# Reading a nanobody interface one swap at a time: DUF2442 domain-containing protein

The target is a DUF2442 domain-containing protein from Dyadobacter, and the binder is a nanobody. Residues are numbered sequentially along each chain as shown.

Target sequence: MIDIADDLDRMILDSGLQIRHFGFARDLDLALFILTNKRVITRSLSSFPDLKKAEDYDLDQYRISEMGIHWPELDVDISLRGLLQEEKVLTK

Starting nanobody sequence: EVQLVESGGGVVQPGGSLRLSCVASRIDFDFYFFAWYRQTPGNQRDWLATILPDDTKYYADSVKGRFTVSRDNAKNTVYLQMNSLRPEDTALYYCRDGVKNYWGQGTLVTVSS

The two are predicted to dock like this:
């Protein structure tokens, strides 16, 4: 389909891939985005300063959408596409 | 709400081994990650090991090479195999889920001669 923006967009649409859960491990400085296909996107929690400085309760107050994950109280939005581009998970 | 139940603690001699279990319920277990901690009286809980949904494992330096974390998704269970136990491993051992951050009630391990 020549109207699809790129292969990553196509793979996301075709697979229905979404974030299933978010988790964090402060002891390891990890932010974990667990996908519906059971893969884990791992980032440094420190790479998200607004998440790192938030209290645990506020980190638990997220909402998941088809486009990504959102913390309304922290004004943080992280796109699934952005995470996948950095990991190259679907392009490989 | 998440429910975690640890078991397998007991009394063991130095150099001995124990296997702890953490059975999780009311969760999407395959998509969760878990960690083991321990606590002695008057101290904060110390992180020991973490296991991810893709079976990636992390260990604290103090237990690396002696403790092994594993999971059995069919049984909704996380394990901590503890070998070469020392008196300083005496503690209350807890599992924790990394998604909703619930704790179990703990299981006591005593290492003494």
């Amino acid at each position: 389909m020549i109207d699809i923006a790129d292969d990553l967009d196509r793979m996301i649409l075709d697979s229905g891939l979404q974030i299933r859960h978010f988790g964090f491990a402060r002891d390891l400085d990890l932010a974990l985005f667990i996908l519906t296909n059971k893969r884990v996107i791992t980032r440094s929690l420190s790479s998200f300063p607004d998440l790192k400085k938030a209290e645990d309760y506020d980190l638990d107050q997220y909402r998941i959408s088809e486009m990504g994950i959102h913390w309304p109280e922290l004004d943080v939005d992280i796109s699934l596409r952005g995470l996948l581009q950095e990991e190259k998970v679907l392009t490989k | 709400e998440v429910q975690l139940v640890e078991s397998g603690g007991g009394v063991v001699q130095p150099g001995g081994s124990l296997r702890l279990s953490c059975v999780a319920s009311r969760i999407d277990f395959d998509f969760y990650f878990f960690a083991w901690y321990r606590q002695t009286p008057g101290n904060q809980r110390d992180w020991l090991a973490t296991i991810l949904p893709d079976d990636t494992k992390y260990y604290a330096d103090s237990v690396k090479g002696r403790f092994t974390v594993s999971r059995d998704n069919a049984k909704n269970t996380v394990y901590l195999q503890m070998n070469s136990l020392r008196p300083e491993d005496t503690a209350l051992y807890y599992c924790r889920d990394g998604v909703k951050n619930y704790w179990g009630q703990g299981t006591l391990v005593t290492v003494s001669s």

Every structure and every outcome below is computed by a model that predicts structures; no assay has measured any of it.

## V99->I

V99 sits in CDR3 of the nanobody, where its small, branched, nonpolar side chain rests against H21 on a strand of the target. Isoleucine has the same branched shape with one more carbon. Does that small addition matter here?

The V99->I swap is predicted to be beneficial, so I99 joins the parent sequence. The new side chain still packs against the target's H21, while the binder's N101 loses its packing on the target's F24. The likely reason for the gain is a little more nonpolar surface at the same spot, though the contacts alone don't prove it.

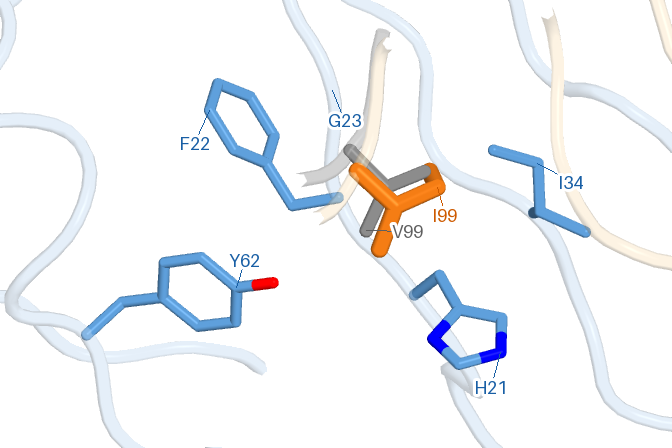
The V99->I swap, with the old side chain in gray, the new one in orange and target residues including H21, F22 and I34 in blue. Each close-up shows one of several predicted models, with close polar atoms joined by dashes; the description keeps to bonds found in a majority of the models.

## F31->N

F31 is in CDR1, and in the parent sequence its aromatic ring touches a broad patch of the target: R20, H21, I34, T36 and K38. Asparagine is smaller and polar. Can it hold the same ground?

This variant is predicted to be strongly deleterious, and the parent sequence keeps F31. The model no longer settles on a reliable placement for the binder, so there are no new contacts to read. Presumably a small polar side chain can't replace the wide nonpolar surface of phenylalanine.

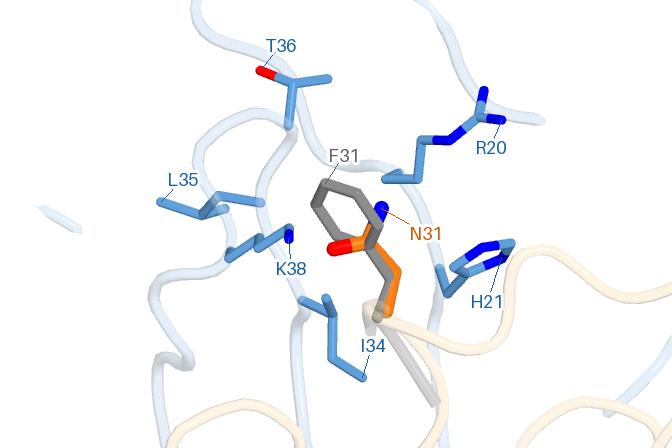
The F31->N swap beside target residues R20, H21, I34, T36 and K38.

## P53->L

In CDR2, the binder's P53 packs on two nonpolar strand residues of the target, I34 and V40. Leucine is also nonpolar, but larger and more flexible than proline. What would you expect from the exchange?

The model favors it: P53->L is predicted to be beneficial, and L53 is carried forward alongside I99. L53 keeps both partners, I34 and V40. Elsewhere in the binder, N101 regains its packing on the target's F24, while L52 loses its firm packing on the target's L32. A larger nonpolar side chain probably suits this nonpolar pair better, but the list of partners at position 53 is unchanged, so that remains an inference.

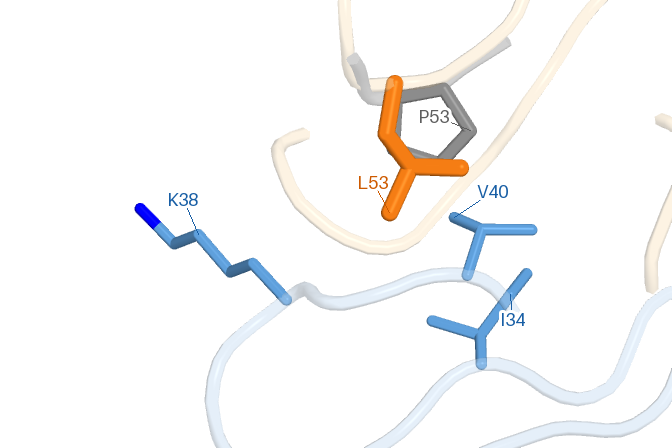
The P53->L swap beside target residues I34, K38 and V40.

## T50->G

T50, also in CDR2, packs on L28, a helix residue of the target. Glycine removes the side chain altogether. Is one modest contact worth keeping?

Apparently so. T50->G is predicted to be strongly deleterious, and T50 stays. The glycine makes no lasting contact with the target. The simplest reading is that the lost side chain leaves L28 less well covered; glycine also makes a loop more flexible, which may add to the cost.

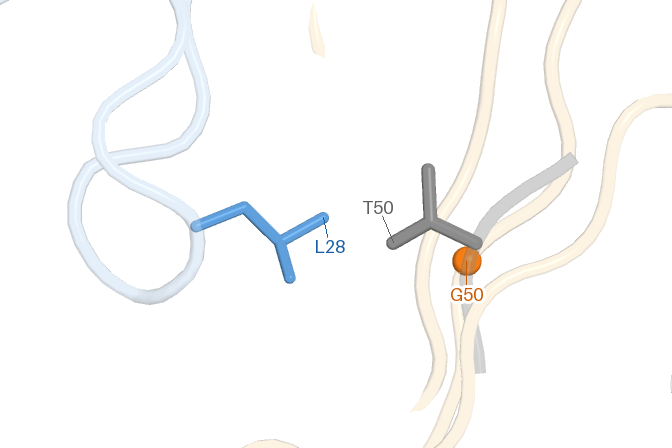
The T50->G swap beside target residue L28.

## L52->K

L52 is a CDR2 neighbor of L53. In the parent sequence it now makes only light contact with the target's L32. With so little to lose, could a long, positively charged lysine do better?

The prediction is strongly deleterious, and the parent sequence is unchanged. The model finds no dependable arrangement of the two proteins with K52 in place. A likely reason is that a charged group is costly beside a nonpolar residue such as L32. A light contact, then, does not mark a position as free to change.

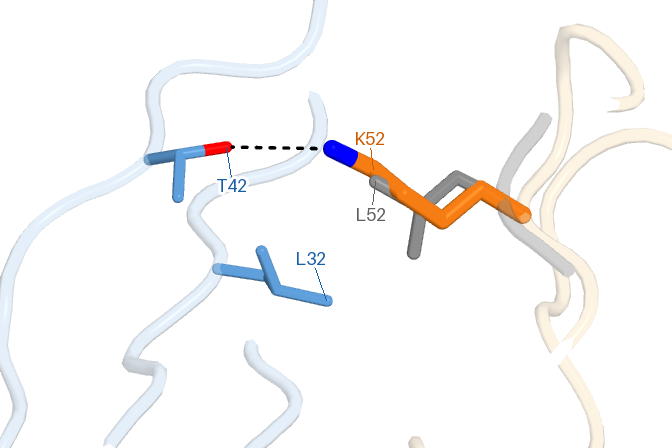
The L52->K swap beside target residues L32 and T42.

## F33->Y

F33 in CDR1 packs on four strand residues of the target: G23, F24, L32 and I34. Tyrosine keeps the aromatic ring and adds a hydroxyl group. Does the extra chance to hydrogen bond pay off?

It does not: the variant is predicted to be deleterious, a plain loss rather than a drastic one, and F33 remains. Y33 still packs on the target's G23, L32 and I34, and its side chain gains an H-bond to the backbone of F24. The binder's L52 and L53 also pick up packing, on L32 and K38 respectively. Against this, D28 loses an H-bond to the target's H21, and F31 and Y32 lose their packing on that same residue. Adding a polar group to a largely nonpolar setting may cost more than the new bond returns.

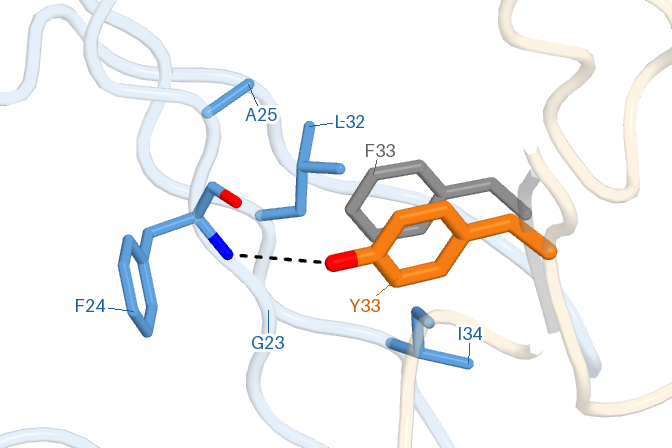
The F33->Y swap beside target residues G23, F24, A25, L32 and I34.

## L53->H

Back at position 53, the parent sequence has a leucine packed on the target's I34 and V40. Histidine is of broadly similar size, but its ring is polar. Is filling the space enough?

This swap is predicted to be strongly deleterious, so L53 stays. H53 keeps V40 but loses I34. Other CDR1 contacts go too: D28 loses its H-bond to the target's H21, Y32 its packing on H21, and F31 its packing on T36. Polarity is the probable problem, since both proline and leucine, which are nonpolar, keep the two partners.

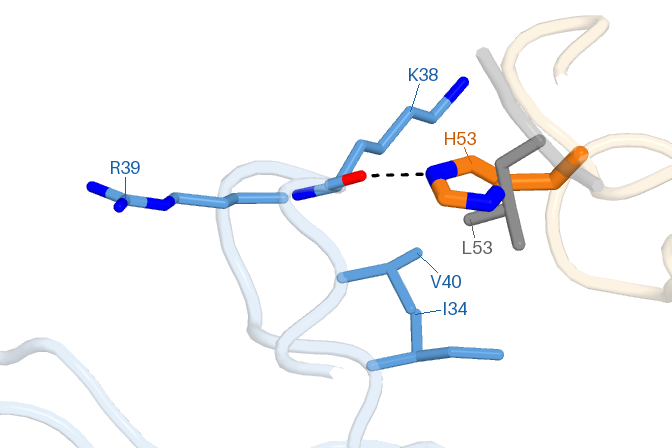
The L53->H swap beside target residues I34, K38, R39 and V40.

## N101->I

N101, in CDR3, does two jobs: it packs on the target's F24 and makes an H-bond to D60, a helix residue of the target. Isoleucine can do only the first. How much is the H-bond worth?

Less than it might seem. N101->I is predicted to be neutral, and the parent sequence keeps N101. I101 still packs on F24, and the binder's neighboring K100 now forms a salt bridge with D60. G98 gains a backbone-to-backbone H-bond with F24 and L52 packs on L32, while R96 loses its salt bridge with the target's D56. Gains and losses may roughly cancel.

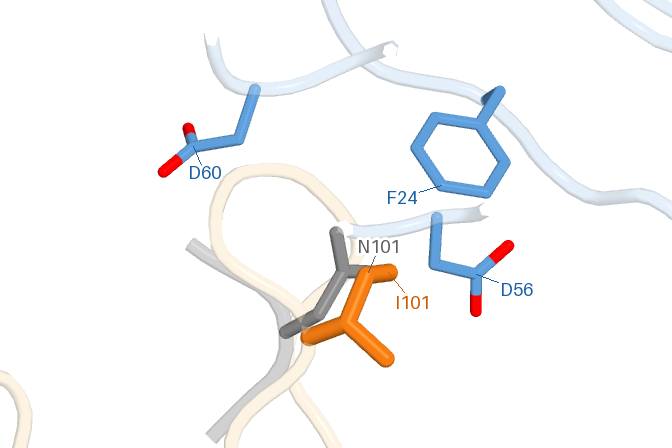
The N101->I swap beside target residues F24, D56 and D60.

## D30->E

D30 in CDR1 pairs its negative charge with the positive charge of the target's K38. Glutamate carries the same charge on a side chain one carbon longer. Does the added length help?

The variant is predicted to be neutral, and D30 stays in the parent sequence. E30 keeps the salt bridge with K38 and also packs along it. Because the charge is conserved, the key interaction probably survives either way, and the extra length brings no visible benefit.

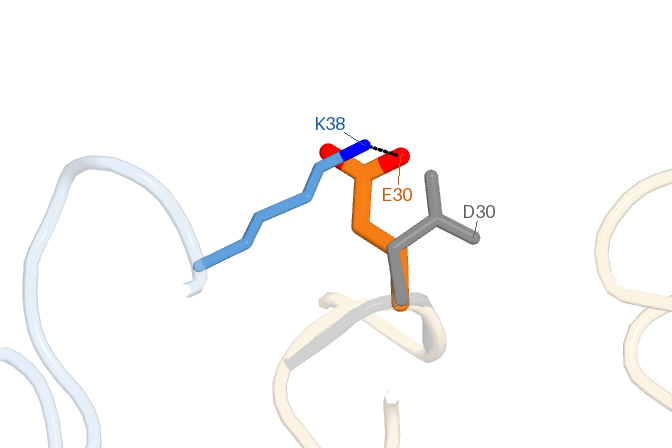
The D30->E swap beside target residue K38.

## I99->F

At position 99 the parent sequence now has isoleucine, packed on the target's H21. Phenylalanine is much bigger and could reach further. If a little more nonpolar surface went with a gain, will a lot more do better still?

No: I99->F is predicted to be strongly deleterious, and I99 stays. Curiously, F99 touches more of the target, packing on H21, F22, G23 and I34. Yet the binder's D28 and Y32 both lose contacts with H21, and N101 loses F24. The larger side chain may be crowding out its neighbors' contacts.

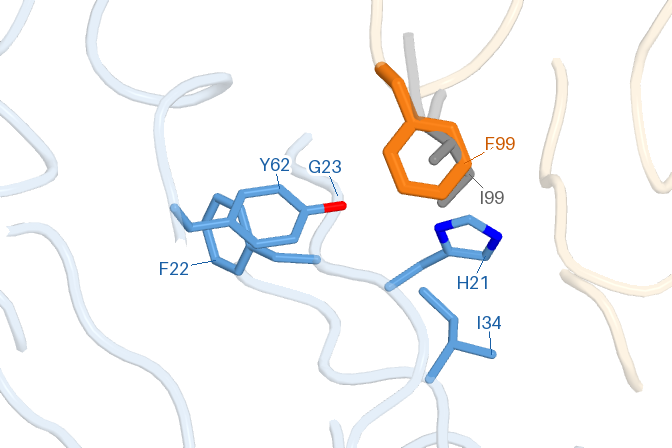
The I99->F swap beside target residues H21, F22, G23, I34 and Y62.

## L52->R

L52, still lightly touching the target's L32, is changed again, this time to arginine. Like lysine, arginine is long and positively charged, but its charge is spread over a wider group. Is that difference enough?

It is not. The swap is predicted to be strongly deleterious, and L52 is retained. As with lysine, the model gives no trustworthy placement of the binder. Two different positively charged side chains fail here, which fits the idea that a charge is poorly suited to this nonpolar spot.

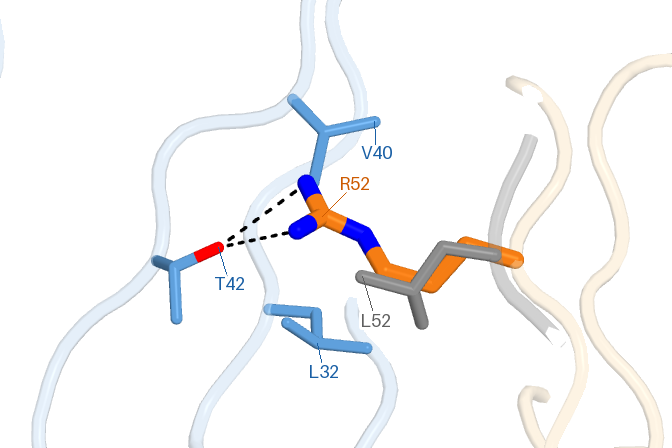
The L52->R swap beside target residues L32, V40 and T42.

## I99->M

Methionine offers another way to extend I99 in CDR3: a long, flexible, unbranched side chain instead of an aromatic ring. The old residue packs on the target's H21. Would flexibility let a longer side chain fit?

The prediction is again strongly deleterious, and I99 stays. M99 reaches the same four target residues as phenylalanine did: H21, F22, G23 and I34. The binder's G98 and L52 even gain contacts, with F24 and L32. But D28 and Y32 once more lose their contacts with H21. Since a flexible chain and a rigid ring share this result, longer reach is a likelier culprit than aromaticity.

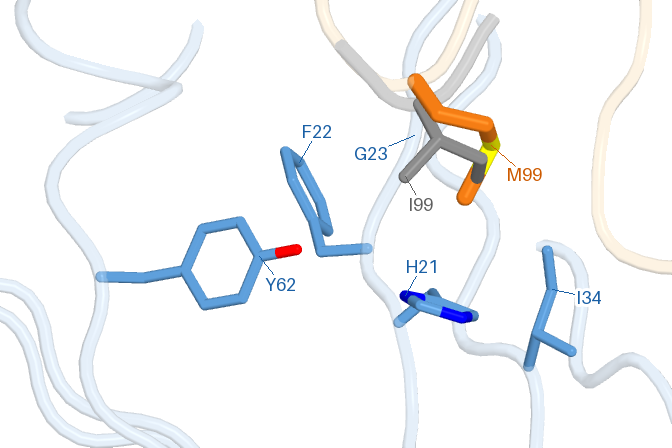
The I99->M swap beside target residues H21, F22, G23, I34 and Y62.

## F31->L

In the current parent sequence, F31 of CDR1 packs on the target's R20, H21, T36 and K38. Asparagine failed here, but leucine is nonpolar. Is the aromatic ring itself essential?

Seemingly not, as this variant is predicted to be neutral. The parent sequence keeps F31. L31 packs on R20, H21, I34 and K38, trading T36 for I34, and G98 gains a backbone-to-backbone H-bond with the target's F24. Leucine probably supplies enough nonpolar surface to stand in for the ring.

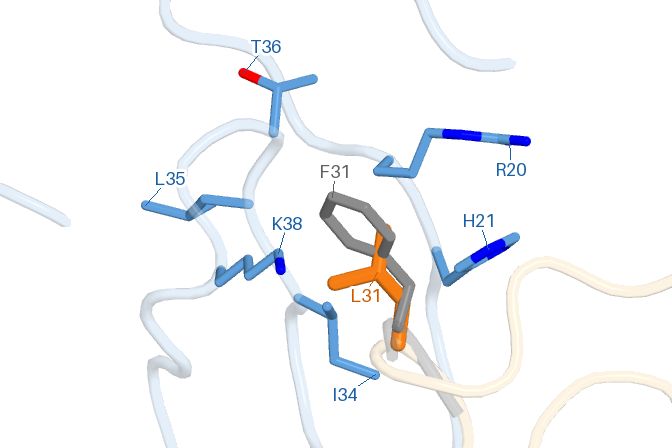
The F31->L swap beside target residues R20, H21, I34, L35, T36 and K38.

## F31->I

Isoleucine has the same atoms as leucine, but it branches closer to the backbone. It replaces the same F31, with the same contacts to the target's R20, H21, T36 and K38. Should the two behave alike?

They don't: F31->I is predicted to be strongly deleterious, and F31 stays. I31 packs on exactly the target residues that leucine does, so its own contacts don't explain the result. What differs is nearby, where the binder's D28 and Y32 lose their contacts with H21. The changed branching may disturb this part of CDR1.

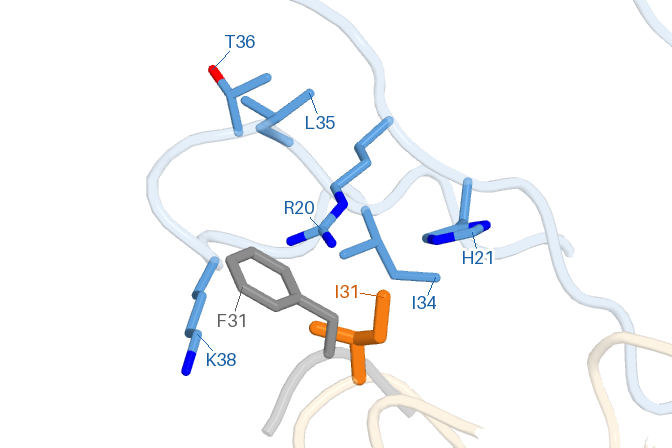
The F31->I swap beside target residues R20, H21, I34, L35, T36 and K38.

## N101->Q

N101 in CDR3 packs on the target's F24 and makes an H-bond to D60. Glutamine has the same amide group, one carbon further out. Is a longer reach useful here?

This time it is. N101->Q is predicted to be beneficial, and Q101 joins the parent sequence. Its side chain makes an H-bond to the backbone of F24 while still packing on that residue. The H-bond to D60 is gone, but the binder's K100 forms a salt bridge there. G98 gains a backbone-to-backbone H-bond with F24, and Y37 packs on the target's D27. The isoleucine variant also had the K100 and G98 contacts without a gain, so the side chain's new H-bond is a plausible contributor.

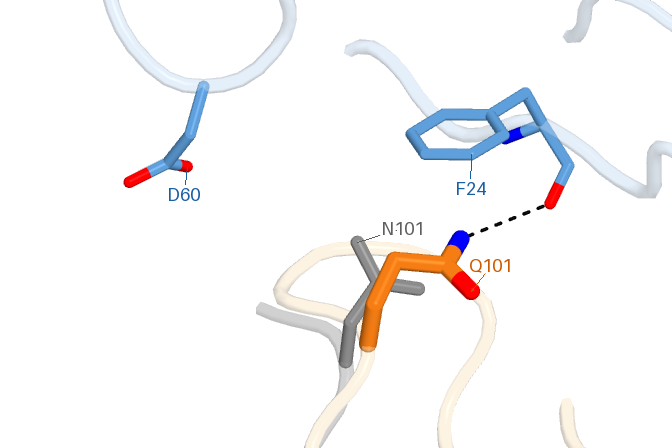
The N101->Q swap beside target residues F24 and D60.

## L53->D

L53 in CDR2 packs on the target's I34 and V40. Aspartate is shorter and negatively charged. Can this site accept a charge?

The model says no: the swap is predicted to be strongly deleterious, and L53 is kept. D53 loses I34 and has only a faint contact with V40, while the binder's F31 and Y32 lose T36 and H21 respectively. A charged side chain is likely a poor partner for two nonpolar residues.

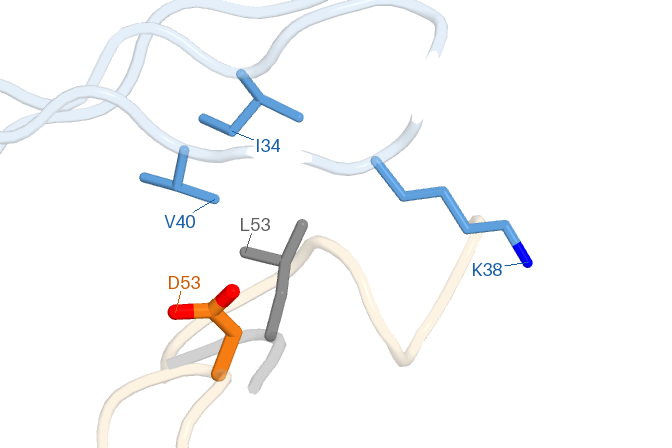
The L53->D swap beside target residues I34, K38 and V40.

## F31->L, a second time

The parent sequence now contains Q101, and F31 packs on the target's R20, H21, I34, T36 and K38. Does leucine fare any differently in this new setting?

The result is the same: predicted to be neutral, with F31 staying in place. L31 packs on H21, I34 and K38, giving up R20 and T36. The nonpolar core of the contact probably carries most of the value, so the narrower footprint costs little.

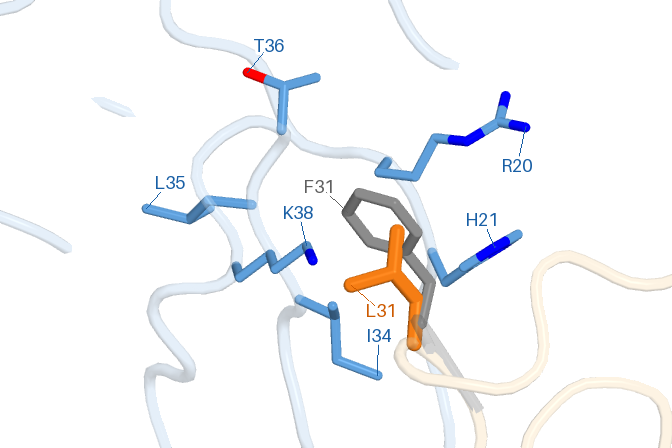
The F31->L swap, made with Q101 present, beside target residues R20, H21, I34, L35, T36 and K38.

## The final sequence

The best design carries three swaps, V99->I, P53->L and N101->Q, and together they are predicted to be strongly beneficial relative to the start.

Final nanobody sequence: EVQLVESGGGVVQPGGSLRLSCVASRIDFDFYFFAWYRQTPGNQRDWLATILLDDTKYYADSVKGRFTVSRDNAKNTVYLQMNSLRPEDTALYYCRDGIKQYWGQGTLVTVSS

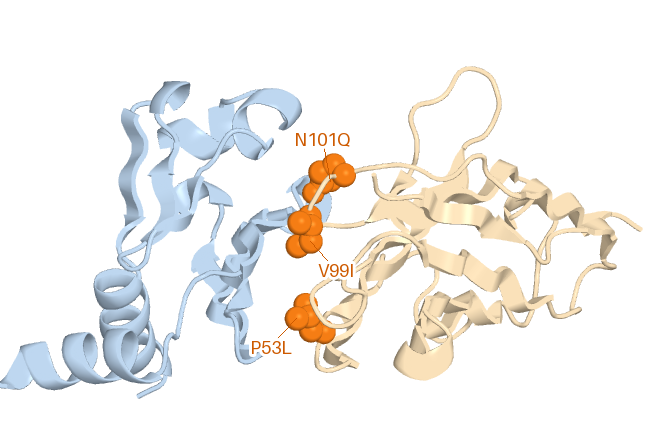
The whole final complex, with the target in pale blue, the binder in pale orange and the side chains that differ from the start as orange spheres.

## What this target wants from a binder

The predictions favor a nonpolar CDR1 and CDR2 surface against the target's strands. Position 31 needs a sizable nonpolar side chain: phenylalanine and leucine are about equal, while isoleucine and asparagine fail. Position 33 prefers phenylalanine to tyrosine. Position 53 favors leucine over proline, and histidine and aspartate are best avoided. Position 52 should stay leucine rather than take a positive charge, however light its contact looks. At position 50, threonine's side chain is worth keeping over glycine.

In CDR3, position 99 calls for a compact, branched nonpolar residue. Isoleucine beats valine, while phenylalanine and methionine touch more of the target and still do far worse, so more contacts don't guarantee a better prediction. Position 101 favors glutamine, which can both pack on F24 and H-bond to its backbone; asparagine and isoleucine are about equal behind it.

Charge does help where the target offers a partner. At position 30, aspartate and glutamate both pair with K38. In the final model, the binder's D28, R96 and K100 also form salt bridges, with the target's R20, D56 and D60, but no swap tests those three directly, so their individual value remains open.